Student: The target is a bacterial NadR/Ttd14 AAA domain-containing protein: MLDKINKRVVLAGGPSTGKTSIINKLKSKNFCCFDEAAREILDKFKLKGLEFKNDPYEISNEIFIKRDIDYNKANLLKCKKNVVFYDRGIHEITAYLNSINMSSDYWNNLPKKYIYDLIFIFNPWEEIYTKDENRIENFSDAKKISPFIHRVYEESGINLIEVPNIGINERINFILKNT

The starting nanobody, with both chains numbered sequentially, is: QVQLQESGGGLVAAGGSLRLSCAASGNTSGIILVGWYRQAPGKERELVASIHRRDLPYYADSVKGRFTISRDNAKNTVYLAMASLKPEDTAVYYCAAYDLTNDYFSLGDPRSYDYWGQGTQVTVSS

The two are predicted to dock like this:
Amino acid sequence: MLDKINKRVVLAGGPSTGKTSIINKLKSKNFCCFDEAAREILDKFKLKGLEFKNDPYEISNEIFIKRDIDYNKANLLKCKKNVVFYDRGIHEITAYLNSINMSSDYWNNLPKKYIYDLIFIFNPWEEIYTKDENRIENFSDAKKISPFIHRVYEESGINLIEVPNIGINERINFILKNT
Amino acid sequence: QVQLQESGGGLVAAGGSLRLSCAASGNTSGIILVGWYRQAPGKERELVASIHRRDLPYYADSVKGRFTISRDNAKNTVYLAMASLKPEDTAVYYCAAYDLTNDYFSLGDPRSYDYWGQGTQVTVSS
């Protein structure tokens, strides 16, 4: 709020929605980007023999701490065009918990303390998912969580833009034009 | 810089209670998380409890239900209330703080914590 220098822009969406390619392209154009926080944390818990579905609150706490750190780091950075991109936002923790029937008052209220300036939503794209068995499972997961991601951001009142299912360069141009 | 000072350690009988304090001084504006580590003789330091500046606590399984972490922002102090103490809790207890400017964060990894106190001894007699 005070001393804010950078616009906080979230690339939101379920797994395997093509966001990684977009983030990498934005980085190659020298934009400030914060990588997906959950991958490293999920890998750590998997090595301990813990699965996210079995310990969703403990894992959610650690993802929140990392996303909170990244949220506040935007105030410390000098970034191209005064914008910072996030690969998912804090609100998506609540979305995931709701999608597995693990909602709570704490997680429903915590995202209200965080204000992103703009949300780009990446929707599941069937052509990306239909070429092998693992991708079919990922598509089902992406379809399940997508409405919960829409809802948590819509309820927050943050400006929300759906990214069309078009090629990588066109999506980059769309994002930069609308940022 | 941040300086951390532990206090409240001592000798206590099994089943007893102690309250540790970690007072922070200096520029604490970047401190996101404060943790208590302990190190028993011949063992590695282990994270016992931590508290995020939004009051989200973490407890190791070995202390859940017996230890309570809390903070007093007016005093820049974090407390560890230890109850139902066991001889296995005997250790040097260290306060540690994660600063926002550190690029590395993993809960439980000592490399995440930029500032450490000198430690306070807790000895639980049987």

Tutor: Every structure and outcome here comes from a computational prediction, with no laboratory measurement behind it.

Student: What do L56F and Y58K, in the nanobody's CDR2, do?

Tutor: The pair is computed to be unfavorable. Phe56 keeps leucine's contacts with target Asn61, Phe64 and Tyr106 and adds Trp107 and Leu110. Lys58 forms a salt bridge with target Glu58, which tyrosine only grazes. These apparent gains don't explain the result, and the starting design remains the baseline.

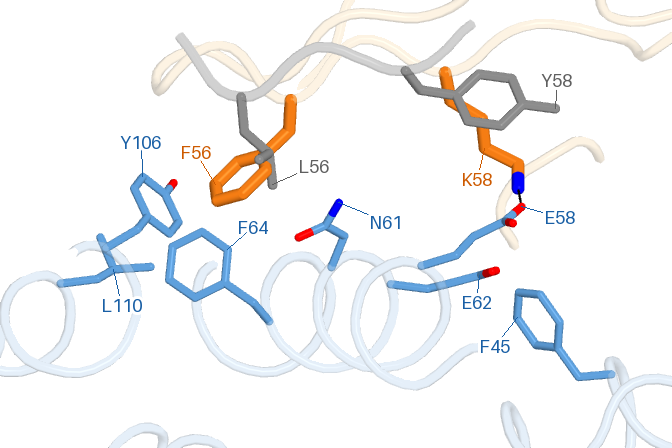
L56F and Y58K near target Glu58, Phe64 and Tyr106, with old side chains gray, new ones orange and target residues blue. Only one of the repeated predictions is pictured each time, with dashes for its possible hydrogen bonds; only those that persist from model to model count as bonds in the text.

Student: How about R53P and Y58F, in the same loop?

Tutor: That variant is predicted to bind more weakly. Pro53 loses arginine's faint contact with target Asn72, while Phe58 brushes target Glu58 as tyrosine does. Proline may constrain the loop awkwardly, but the two effects can't be separated.

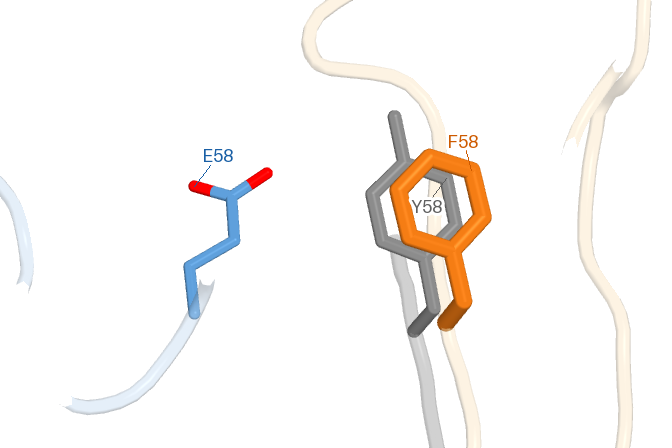
Y58F beside target Glu58.

Student: What if R54V in CDR2 comes with Y98M and G108T in CDR3?

Tutor: By the model, it is far less likely to bind. Arg54 lies against target Lys113, despite their like charges, and hydrogen-bonds to Tyr114. Valine trades these for nonpolar contacts with target Phe64 and Leu110. Met98 loosens tyrosine's hold on target Ile69, and position 108 stays out of contact. The lost hydrogen bond is one plausible cost.

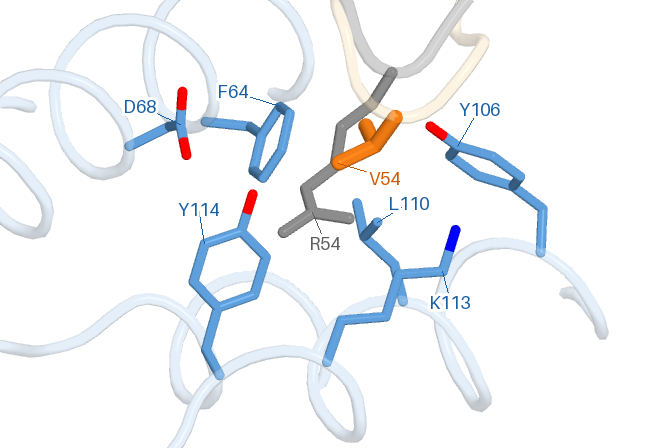
R54V among target Phe64, Leu110, Lys113 and Tyr114.

Student: And I32R and L33G in CDR1, with L107D in CDR3?

Tutor: They are predicted to destabilize the complex greatly, and no reliable binding arrangement emerges. In the baseline, Ile32 skims target Asp68 and Ile69, Leu33 rests on target Ile65, and Leu107 on target Glu62. Glycine would remove packing, and aspartate could repel that glutamate.

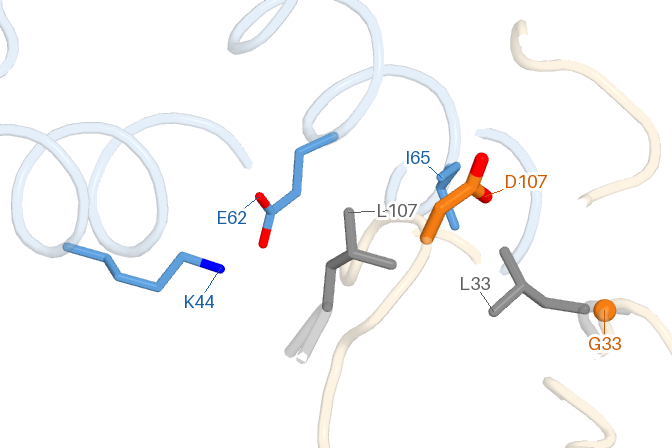
L107D and L33G overlaid on the baseline pose, near target Lys44, Glu62 and Ile65.

Student: What does R53H do alone in CDR2?

Tutor: It is predicted to bind more tightly and becomes the baseline. Where Arg53 hardly reaches target Asn72, His53 hydrogen-bonds to target Asp68, already a partner of the nanobody's His52. The compact ring seems to place a donor at a suitable distance from that carboxylate. Neighboring Arg54 also gains packing against target Phe64.

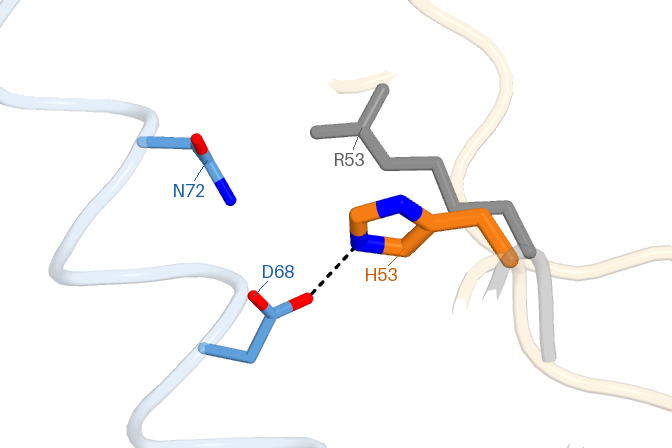
R53H with target Asp68 and Asn72.

Student: Next come L33M in CDR1 and S106G in CDR3. How do they fare?

Tutor: This step is computed to be favorable, so both carry forward. In the baseline, Leu33 now only grazes target Ile65, whereas the longer, flexible methionine settles against it. Gly106 gives up serine's marginal contact with target Lys44.

Elsewhere, the nanobody's His53 gains packing with target Asp68, and its Arg54 gains contact with target Leu110 and a backbone hydrogen bond with target Tyr106, although its Asn102 and Phe105 lose contacts. Either better packing or a freer CDR3 could be responsible.

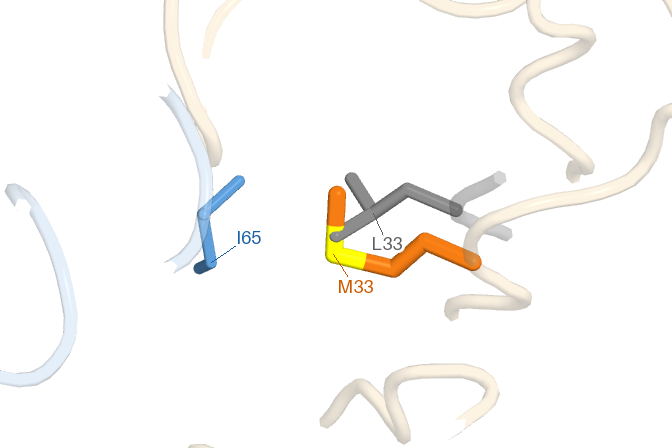
L33M beside target Ile65.

Student: What about G108T by itself?

Tutor: Predicted binding is essentially unchanged, and the baseline stays. Neither glycine nor threonine at this CDR3 position makes a lasting contact with the target.

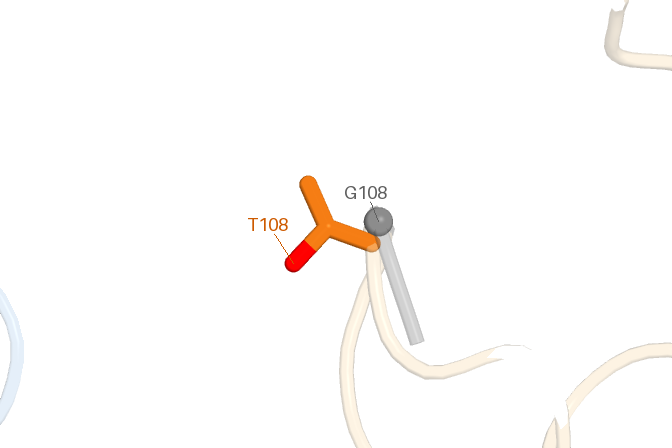
G108T, with no target residue close enough to draw.

Student: And G108T together with Y98M and the CDR2 mutation P57V?

Tutor: The combination is predicted to stabilize the complex, and all three enter the baseline. Positions 57 and 108 make no steady contact before or after, and Met98 exchanges tyrosine's packing on target Ile69 for a light touch on Ile65.

The benefit may be indirect. Nanobody Tyr104 now meets target Ile41 and hydrogen-bonds to Glu62, and nanobody Ile32 packs against target Ile69, though nanobody Leu100 loses some contacts. This suggests the loops resettle, without showing which mutation matters.

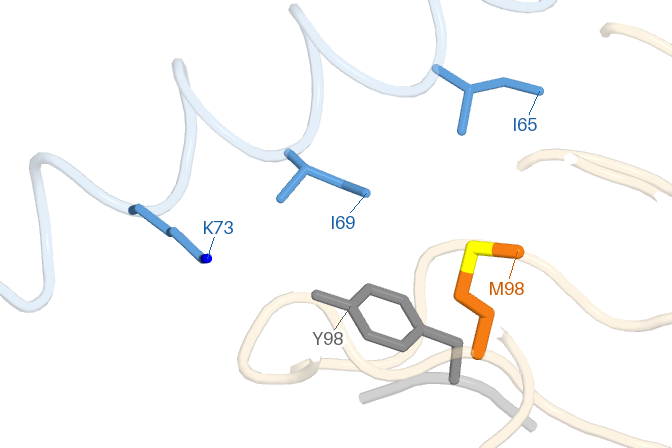
Y98M near target Ile65, Ile69 and Lys73.

Student: What happens with Y104L in CDR3?

Tutor: Binding is predicted to be weaker. Tyr104 lies across target Ile41, Ile65, Lys66 and Ile69 and hydrogen-bonds to Glu62. Of those, leucine keeps only Ile65 and Lys66, though a backbone hydrogen bond with target Lys44 survives. The site appears to suit a broad ring with a polar tip.

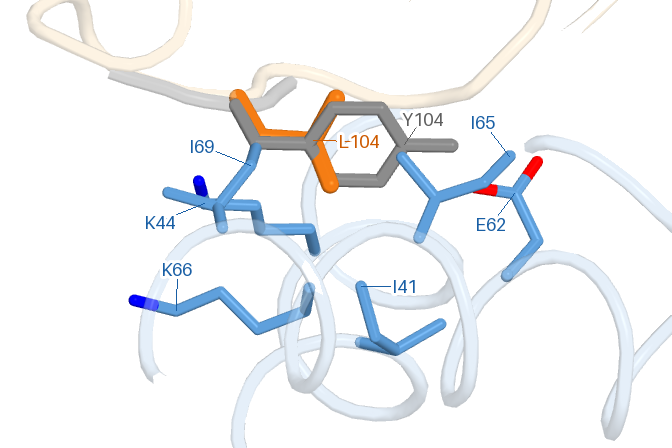
Y104L among target Ile41, Glu62, Ile65, Lys66 and Ile69.

Student: Suppose each CDR changes, with I32V, L56F and G106A?

Tutor: That is computed to be strongly unfavorable, and the nanobody can't be placed with confidence. Valine might shorten Ile32's reach to target Ile69, phenylalanine might crowd Leu56's site by target Phe64, and alanine might stiffen the loop where Gly106 skims target Glu62. None of these is established.

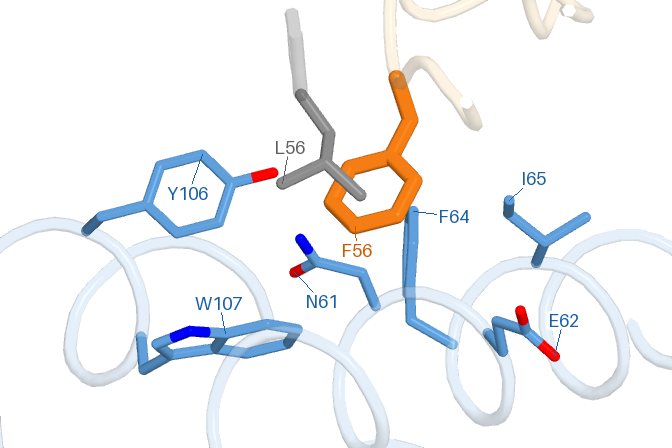
L56F near target Asn61, Phe64, Tyr106 and Trp107.

Student: How do F105P and L107F in CDR3 compare?

Tutor: They leave the nanobody less likely to bind, by the model. The backbone hydrogen bond at position 105 moves from target Lys48 to Lys44. Phe107 leans on target Glu62 but lacks leucine's backbone bond to it and its packing on Ile65. Nanobody Leu100 also leaves target Lys73, so the loop may sit less well.

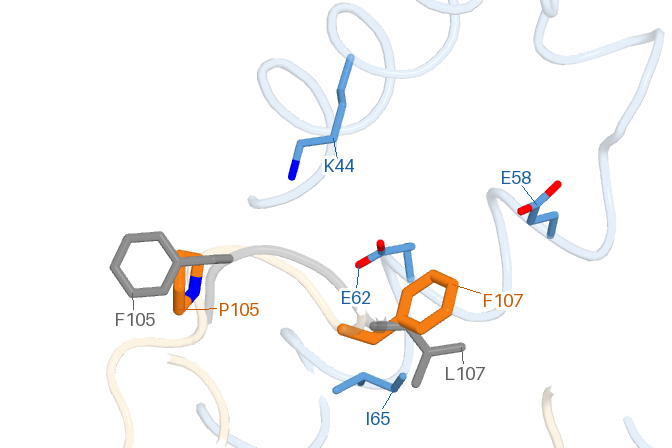
L107F and F105P near target Lys44, Glu62 and Ile65.

Student: Back in CDR2, what does L56V do?

Tutor: It is predicted to bind far more weakly. Valine still contacts target Phe64 and Tyr106 but no longer reaches Asn61. It is shorter than leucine and branches closer to the backbone, so this lone mutation suggests that the site depends on shape as well as hydrophobicity.

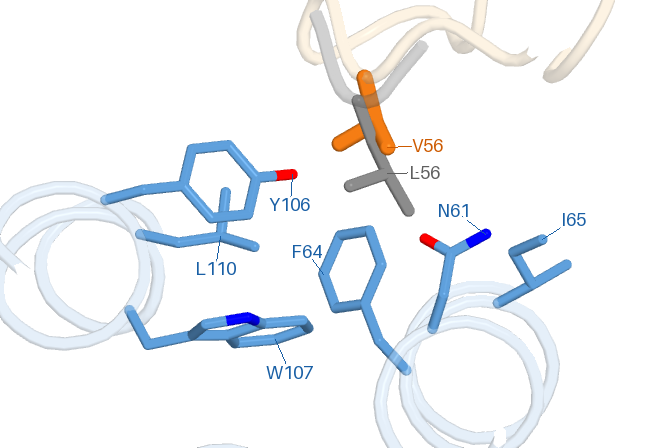
L56V with target Asn61, Phe64 and Tyr106.

Student: And R54L with G106S, which restores the starting serine?

Tutor: The model predicts a large destabilization. Leu54 touches target Lys113 and Tyr114, but loses arginine's packing on Phe64 and Leu110, its hydrogen bond to Tyr114 and its backbone bond with Tyr106. Both CDR2 histidines also lose packing against target Asp68. The nanobody's Ser106, like glycine, only brushes the target. The contacts point toward position 54, though the step doesn't isolate it.

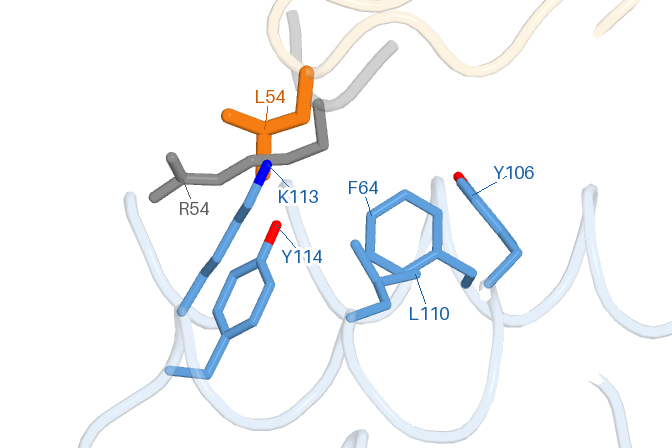
R54L among target Phe64, Tyr106, Leu110, Lys113 and Tyr114.

Student: What comes of pairing L56G with Y104I?

Tutor: Binding becomes much less likely in the model, which finds no dependable pose. Glycine removes the side chain that covers target Asn61, Phe64 and Tyr106, and isoleucine lacks tyrosine's hydroxyl for target Glu62. CDR2 and CDR3 may both lose their grip.

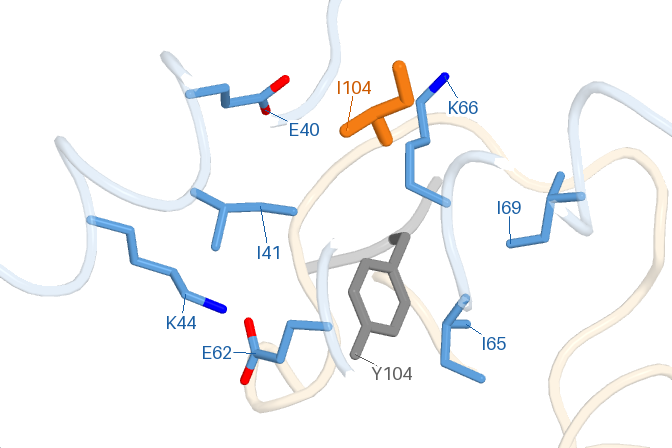
Y104I near target Ile41, Glu62, Ile65 and Ile69.

Student: What about F105E in CDR3?

Tutor: It is computed to be about neutral, so Phe105 stays. Glutamate keeps the backbone hydrogen bond with target Lys48 and adds packing and a salt bridge with Lys44. The cost of drawing those charges away from water may cancel their attraction.

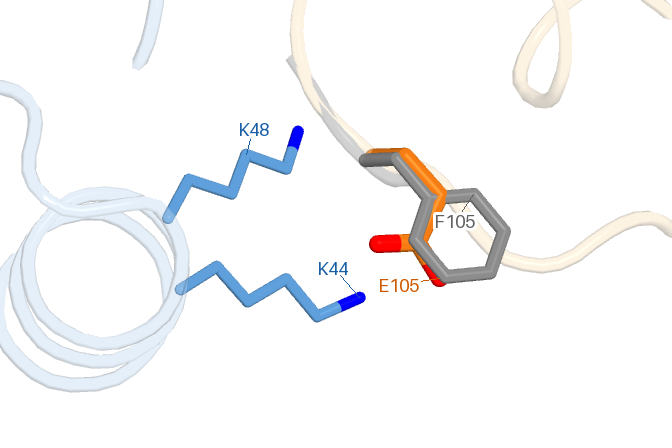
F105E beside target Lys44 and Lys48.

Student: And Y104L with R111W, also in CDR3?

Tutor: Together they are computed to be highly unfavorable. Trp111 removes arginine's positive charge from near target Lys48, but makes no stable contact. Leu104 now holds none of tyrosine's contacts, although it keeps some as a lone mutation. Any relief from repulsion seems outweighed.

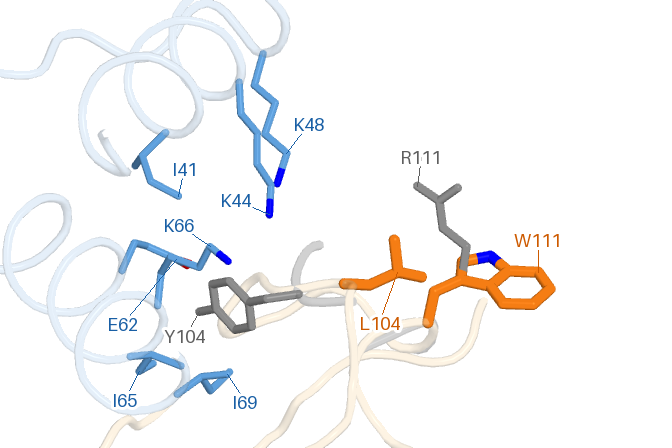
Y104L and R111W near target Ile41, Lys48, Glu62 and Ile65.

Student: How does I32F in CDR1 do with F105L and D109W in CDR3?

Tutor: Much weaker binding is predicted, with no trustworthy structure to inspect. Tryptophan can't reproduce Asp109's salt bridge with target Lys48, and Phe32 may be too bulky where isoleucine meets target Ile69. Leu105 could in principle keep its backbone bond, but each mutation's share is unknown.

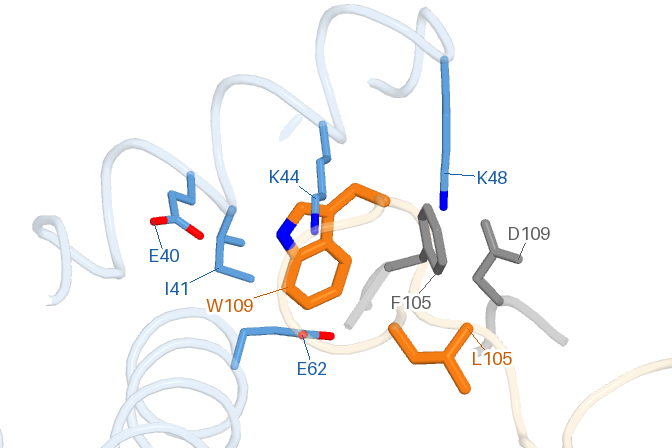
D109W and F105L overlaid on the baseline pose, near target Lys44 and Lys48.

Student: What about H52R and R54I in CDR2, with Y104G?

Tutor: These are predicted to destabilize the complex severely, leaving its geometry uncertain. His52 packs against target Phe64 and Asp68 and hydrogen-bonds to the latter, a fit the longer arginine may not match. Ile54 has no side-chain donor for target Tyr114, and Gly104 loses the whole ring that spans target Ile41 and Ile65.

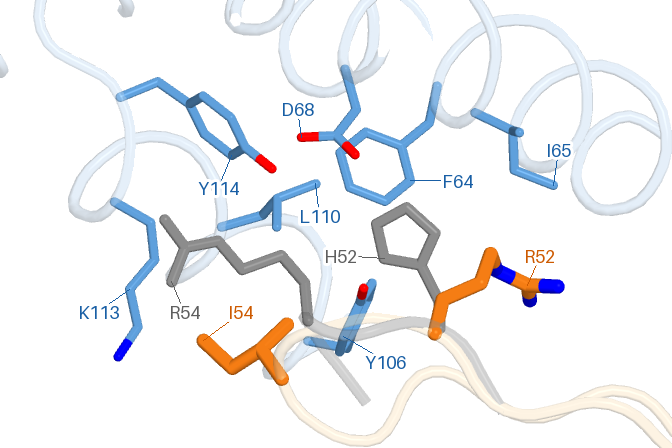
R54I and H52R overlaid on the baseline pose, near target Phe64, Asp68 and Tyr114.

Student: Which design comes out best overall?

Tutor: The one carrying L33M, R53H, P57V, Y98M, S106G and G108T, which is predicted to bind far more tightly than the start and has a confidently modelled interface: QVQLQESGGGLVAAGGSLRLSCAASGNTSGIIMVGWYRQAPGKERELVASIHHRDLVYYADSVKGRFTISRDNAKNTVYLAMASLKPEDTAVYYCAAMDLTNDYFGLTDPRSYDYWGQGTQVTVSS

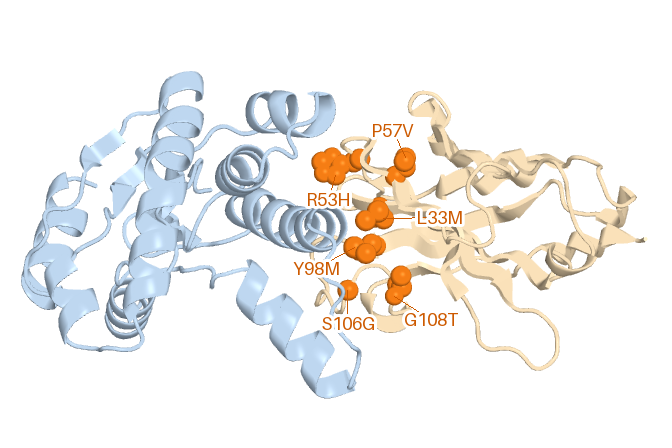
The final complex, with the target pale blue, the nanobody pale orange and side chains that differ from the start as orange spheres.

Student: So what does this target want from a binder?

Tutor: The predictions favor nonpolar cover for the target helix bearing Phe64, Ile65 and Ile69, with polar partners for the charges around it. In CDR1, that means hydrophobic Ile32 and Met33. In CDR2, it means His52 and His53 bonding to target Asp68, a long, polar-tipped Arg54 reaching target Tyr114, and leucine's shape at 56. In CDR3, Tyr104 supplies a broad ring and a hydrogen bond to target Glu62, Leu100 and Leu107 add packing, and acidic Asp109 pairs with target Lys48.

Single mutations support the nanobody's His53, Leu56 and Tyr104 most directly, while its positions 105 and 108 tolerate some change. The predictions disfavor shortening Leu56 or replacing Tyr104 with an aliphatic residue and, in combined steps, enlarging Leu56 or making position 54 hydrophobic. An extra contact or salt bridge is not enough by itself to improve predicted binding.